# Single changes to a nanobody against a sirtuin-type domain protein

A tyrosine ends the target chain, presenting an aromatic ring and a hydroxyl group just beyond a short helix. The target is a deacetylase sirtuin-type domain-containing protein from Syntrophorhabdaceae, possibly a single domain of it, and the binder is a nanobody. Nothing was measured: the structures were predicted, and every effect reflects a computed assessment of the interface.

Target sequence: MADNATDRTNIEHSETAQRYDRLRKSIPFIRKPNVLLLTCGISGTFPNEVPLILQMVKEFDAFNEGNDPWNEHDFGAFDFRGEMIFWKIDDHKGHEGYELVLTVMLASEY

Starting nanobody: QVQLVESGGGLVQAGGSLRLSCAASGLTVSDYFMGWFRQAPGKEREFVAAILDDGRTFYADSVKGRFTISRDNSKNTQYLQMNSLKPEDTAVYYCAANEGSGRFPGNGIEYWGQGTQVTVSS

The predicted pose of the binder on its target:
Amino acid sequence: MADNATDRTNIEHSETAQRYDRLRKSIPFIRKPNVLLLTCGISGTFPNEVPLILQMVKEFDAFNEGNDPWNEHDFGAFDFRGEMIFWKIDDHKGHEGYELVLTVMLASEY
Amino acid sequence: QVQLVESGGGLVQAGGSLRLSCAASGLTVSDYFMGWFRQAPGKEREFVAAILDDGRTFYADSVKGRFTISRDNSKNTQYLQMNSLKPEDTAVYYCAANEGSGRFPGNGIEYWGQGTQVTVSS
């Protein structure tokens, strides 16, 4: 028999995933109080490919148990030109004037 | 003082297996980004695999399905199990650790091991 606490947790994760998906799929039109941040490694290593990298973040759907065990869609990774690119979404809940922060970085910058 | 010490490298025939270990001191592996990078002769360093502080794992496309990263928190050690090895896996493999704090965690990997040579012969 399914645990009611487990059912609630799954619903909360699904709602979180939908909320985070809405942010990510809004690339490049992310506005206050949400923000899109690129690390120095991304802009320094790929100065002419940022739009392509952002499109790959927008279109990312390769979630699995290993990289997304909570099914919240808050983190992803993909290979680009020999580098591993990470993206993540953090909920700042209004702290520092931000709600959701989407960060795109090299894996080595994590 | 943080130290990362790799072991388990060596010479192996194509199709064989190796298990790399990275024993950590001065940090707790379950609190850190732990990863493996490799550098082949004449090439730039490349990402191989990582395990995050929350247990999530990531792999370069070239090693997916063949390599498995893991950790043993009681031994404060991370592992890279490398199966179905190919000559193109020949490289020096480096254990890497980063605090993983903040949105901009700095200018790169905070701690590196000395590296261990893996050589895969045809």

Residues are numbered sequentially along each chain, not by an antibody scheme. In the starting model, the nanobody's CDR3 lay along the target's last residues, S108 to Y110, while CDR2 covered target F75, F86 and the loop around N67. Each variant carried one nanobody change and was compared with the parent, the highest-ranking design up to that point.

## G108→H

Histidine at CDR3 position 108 ranked lower than the parent. The glycine had only grazed target S108, and with histidine the complex could not be modelled with confidence. So faint a contact does not explain the loss.

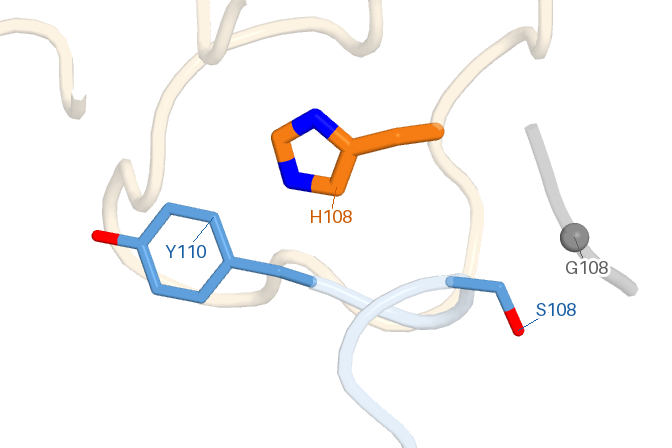
G108→H overlaid on the parent's pose near target S108 and Y110, with the old side chain gray, the new one orange and target residues blue. Each close-up shows one of several predicted models, with close polar atoms joined by dashes; the text follows the consensus of the predictions, so the two can differ.

## L52→Y

This CDR2 change was computed to be unfavorable. Leucine had packed against target F75 and Y110, whereas the tyrosine variant had no reliable placement. A large, rigid ring may be hard to fit between those aromatic residues.

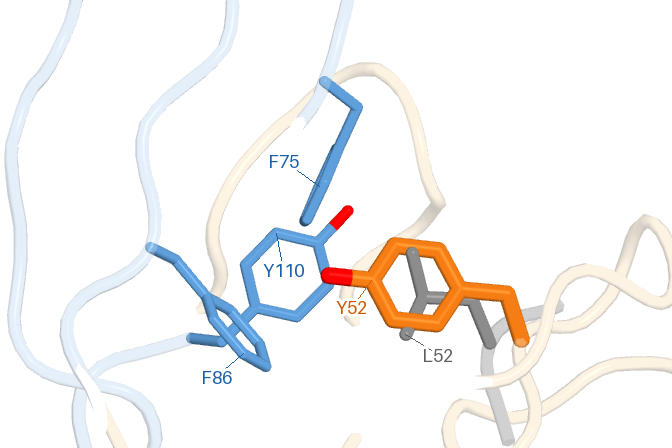
L52→Y with target F75, F86 and Y110.

## R56→M

Methionine at CDR2 position 56 underperformed in silico. Arginine had lain against target N67, P69 and F75 and formed a salt bridge with D74. Methionine offers a long side chain but no charge, which may be why its binding mode was uncertain.

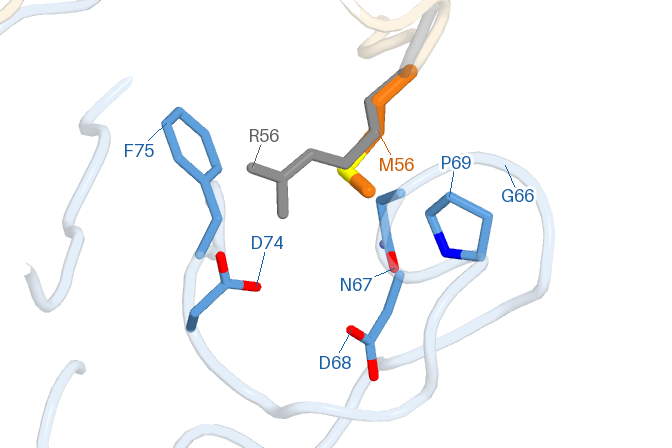
R56→M overlaid on the parent's pose, with target N67, P69, D74 and F75.

## F58→R

The variant with arginine at CDR2 position 58 ranked worse. Phenylalanine had covered target N67, F75, A77 and F86, a largely nonpolar patch. No dependable arrangement emerged with arginine, plausibly because a flexible, charged group is a poor substitute for a ring on that surface.

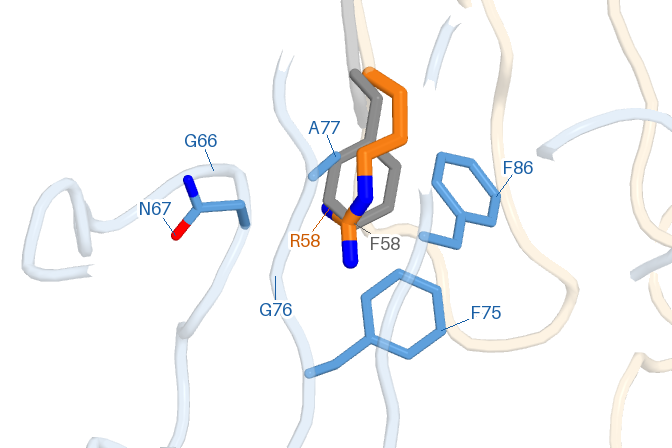
F58→R overlaid on the parent's pose, with target N67, F75, A77 and F86.

## G108→K

Lysine at CDR3 position 108 ranked level with the parent and was not kept. Like glycine, it only brushed target S108. Its tolerance shows that size alone cannot account for the histidine result.

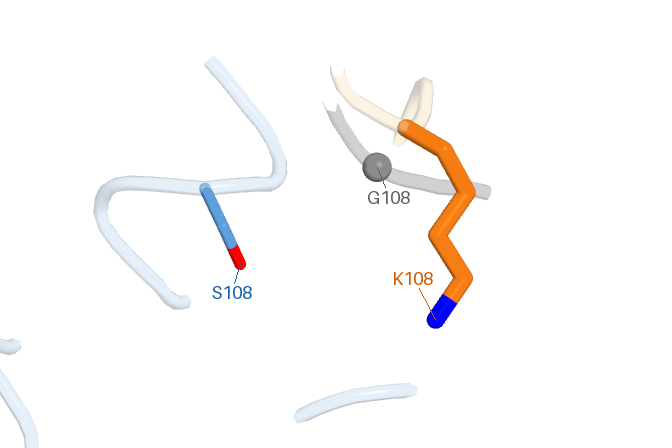
G108→K beside target S108.

## N98→H

This CDR3 change was computed to be neutral. Histidine preserved the asparagine's hydrogen bond to the backbone of target Y110 and also packed against that residue. Nanobody F33 and P105 picked up target A107 and M105, respectively. The extra contacts brought no clear benefit, so asparagine stayed.

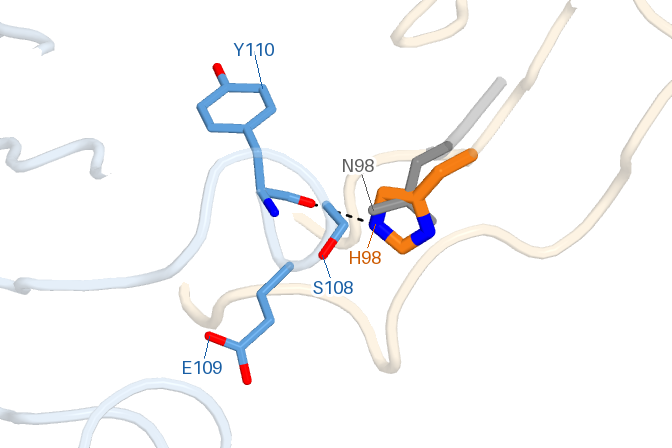
N98→H with target S108, E109 and Y110.

## I109→A

Shortening CDR3 residue 109 to alanine lowered the ranking. Isoleucine had packed against target S108 and shared a backbone hydrogen bond with it; the alanine variant could not be positioned reliably. Alanine has the same backbone groups, so the missing side-chain bulk is the likelier cause. The starting design remained the parent.

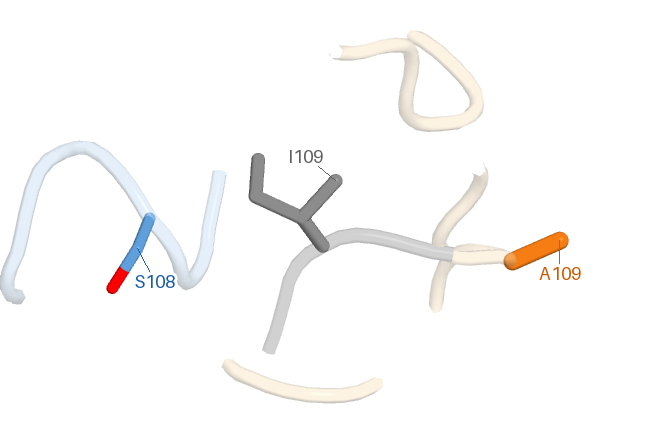
I109→A overlaid on the parent's pose beside target S108.

## G100→P

Proline at CDR3 position 100 outperformed the parent in silico by a wide margin. Glycine had scarcely reached target Y110, but proline packed against it. Proline rings pair well with aromatic faces, and the stiffer backbone may also have steadied the loop.

Elsewhere, nanobody L52 reached target F86, nanobody D53 hydrogen-bonded to target Y110, and nanobody R56 bonded to the backbone of target N67. Nanobody F37 lost its packing on target S108, and nanobody N98 its bond to the target Y110 backbone. This variant became the parent.

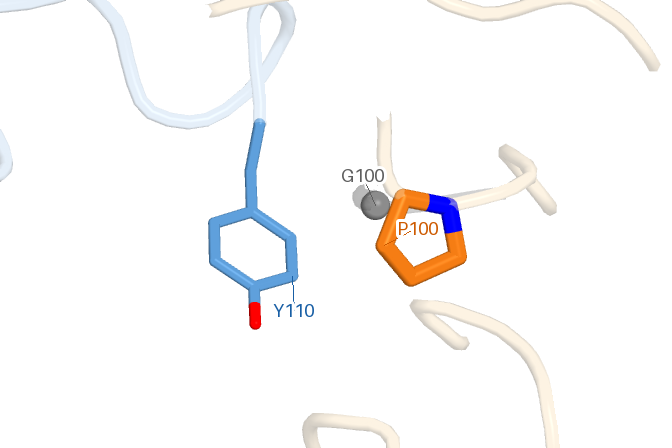
G100→P beside target Y110.

## G106→H

Histidine at CDR3 position 106 ranked higher and was carried forward alongside P100. It kept the glycine's backbone hydrogen bond with target E109 and added side-chain packing there. Nanobody P105 also settled against target E109, and nanobody N98 bonded to the backbone of target S108. A polar ring plausibly suits this spot because it can cover a glutamate without making its surroundings oily.

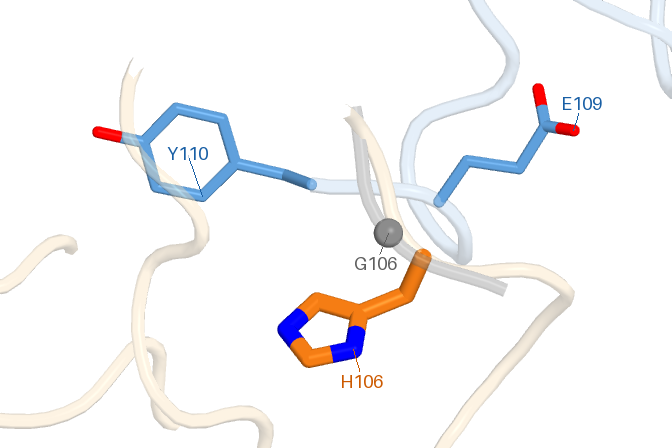
G106→H with target E109 and Y110.

## R56→D

Aspartate at CDR2 position 56 was computed to be strongly unfavorable. In this parent, arginine bonded to the backbone of target N67, packed on N67, W70 and F75, and paired with D74. The aspartate variant yielded no trustworthy complex. A short acid would forfeit that reach and could repel target D74; together with methionine, it suggests that the positive charge matters.

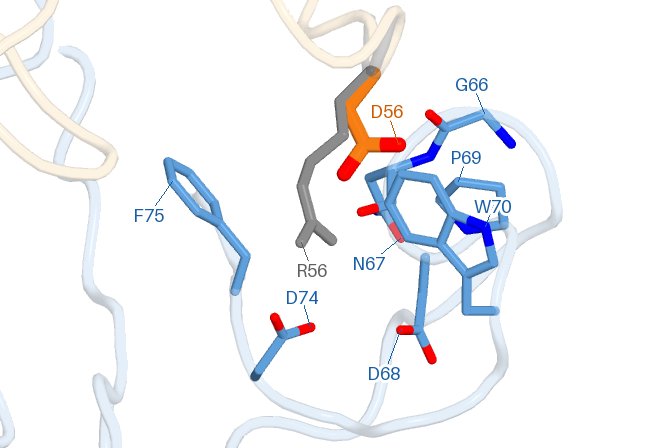
R56→D overlaid on the parent's pose, with target N67, W70, D74 and F75.

## F33→N

With asparagine at CDR1 position 33, the design ranked far worse. Phenylalanine had rested against target F86 and Y110, and without it the docking was uncertain. A small polar amide probably cannot replace a ring within this aromatic cluster.

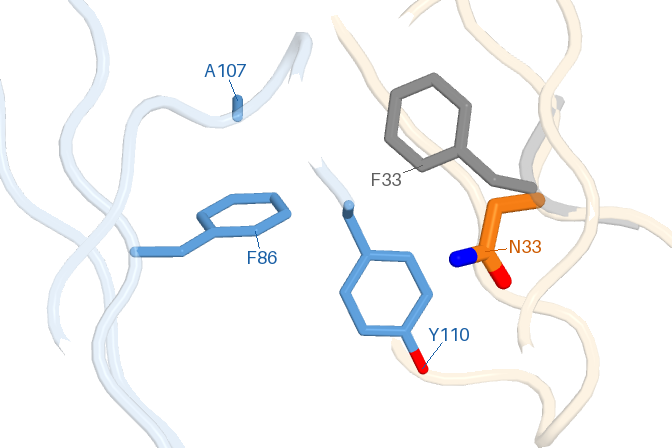
F33→N overlaid on the parent's pose, with target F86, A107 and Y110.

## R103→L

Leucine at CDR3 position 103 left the ranking essentially unchanged and was not adopted. The arginine's starting salt bridge with target E96 had dwindled to a marginal contact in this parent. Leucine packed on target H92 instead, apparently an even exchange.

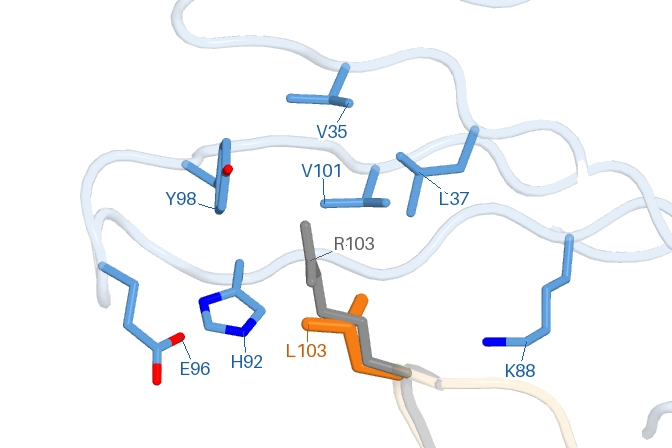
R103→L with target H92, E96 and their neighbors.

## P105→N

This CDR3 change underperformed badly in silico. Proline had packed against target T39, M105 and E109, while asparagine held no consistent contact. Hydrogen bonds from nanobody D53, N98 and H106 to target Y110, S108 and E109, respectively, also disappeared. New contacts with target L37, T39 and the Y110 backbone did not compensate. Proline probably both filled this spot and shaped the loop for its neighbors.

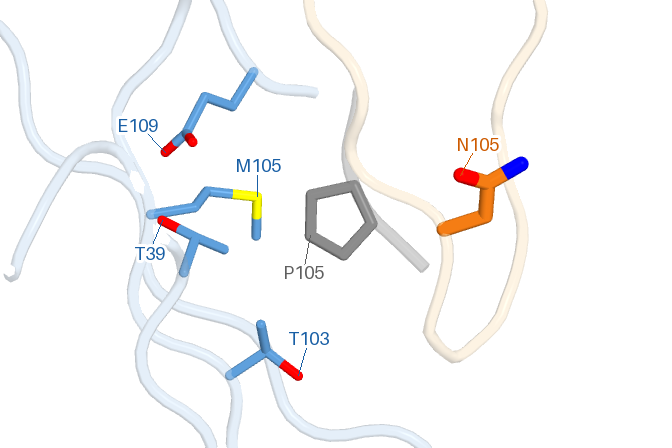
P105→N with target T39, T103, M105 and E109.

## G108→A

Alanine at CDR3 position 108 ranked much lower. Glycine had only skimmed target S108 and E109, yet adding a methyl group left the binding mode unresolved. The contacts do not explain this. The loop may need glycine's flexibility, but lysine was tolerated in the earlier parent, so any such need would depend on context.

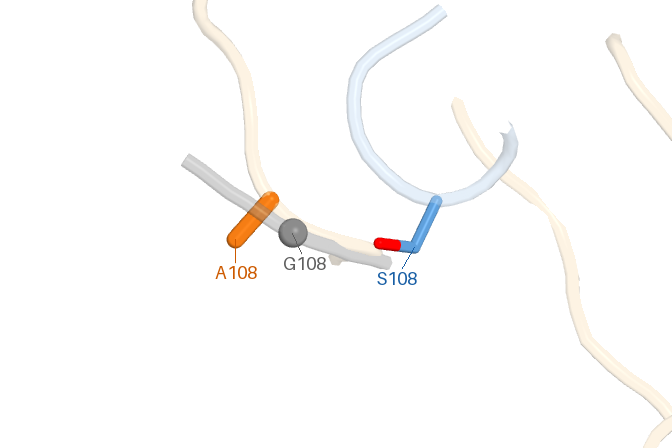
G108→A overlaid on the parent's pose beside target S108.

## L52→F

Phenylalanine at CDR2 position 52 was computed to be highly unfavorable. It touched target F75, F86 and Y110, just as leucine had, but target Y110 lost its hydrogen bond with nanobody D53 and its packing with nanobody P100. Fresh contacts from nanobody F47, S101 and P105 did not offset this. As with tyrosine, the ring may have crowded the site.

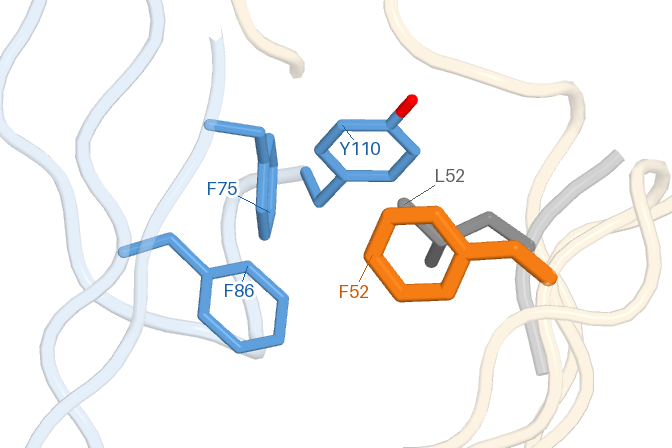
L52→F with target F75, F86 and Y110.

## R103→Y

Tyrosine at CDR3 position 103 ranked about the same as the parent. It traded the arginine's faint contact with target E96 for packing on H92, and nanobody H106 gained contact with target Y110. Like leucine, it suggested a permissive position, and arginine was retained.

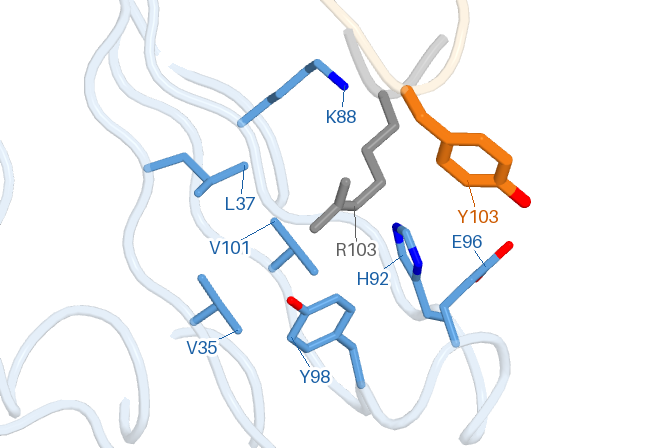
R103→Y with target H92, E96 and their neighbors.

## L52→V

Valine at CDR2 position 52 ranked better and was kept. It gave up the leucine's contacts with target F75 and F86 and packed only on Y110. Meanwhile, nanobody F58 reached target G76, and nanobody N98 regained its bond to the target Y110 backbone. Given the results with both aromatic residues, a smaller side chain probably let the surrounding residues seat more closely.

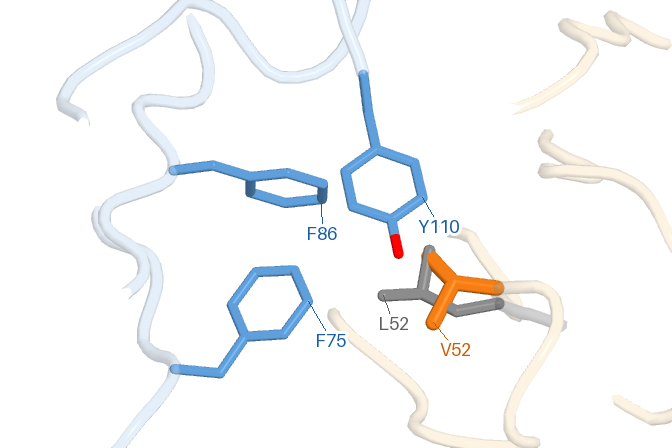
L52→V with target F75, F86 and Y110.

## The final design

The highest-ranking design combined G100→P, G106→H and L52→V. It ranked far above the start, and its interface was predicted with confidence.

Final nanobody: QVQLVESGGGLVQAGGSLRLSCAASGLTVSDYFMGWFRQAPGKEREFVAAIVDDGRTFYADSVKGRFTISRDNSKNTQYLQMNSLKPEDTAVYYCAANEPSGRFPHNGIEYWGQGTQVTVSS

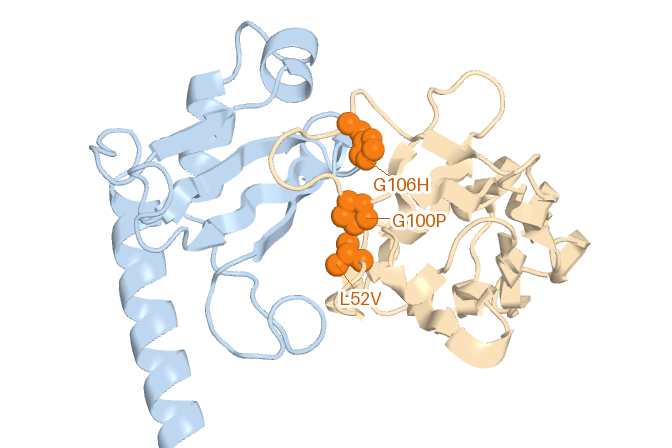
The final complex, with the target pale blue, the nanobody pale orange and side chains that differ from the start as orange spheres.

## What the predictions favor for this target

The predictions favored enclosing target Y110 without crowding it. In the nanobody, that meant a ring at F33, a proline at 100 and a compact aliphatic residue at 52, with hydrogen bonds supplied by D53 and N98. Aromatic residues at 52 and a small polar one at 33 were disfavored.

On the CDR2 side, the preferred arrangement placed nanobody F58 over target F75, A77 and F86, and the long, positive nanobody R56 beside target D74. Putting a charge at 58, or removing or reversing the one at 56, lowered the ranking.

Along target S108 and E109, the models favored backbone hydrogen bonding supported by nanobody P105, H106 and the bulk of I109. Glycine was the safest choice at nanobody position 108, whereas position 103 accepted charged, aliphatic and aromatic side chains. Extra contacts alone did not reliably improve predicted binding, and changes that disturbed the hydrogen bonds around the target's last residues were generally best avoided unless, as with P100, they brought better packing on Y110.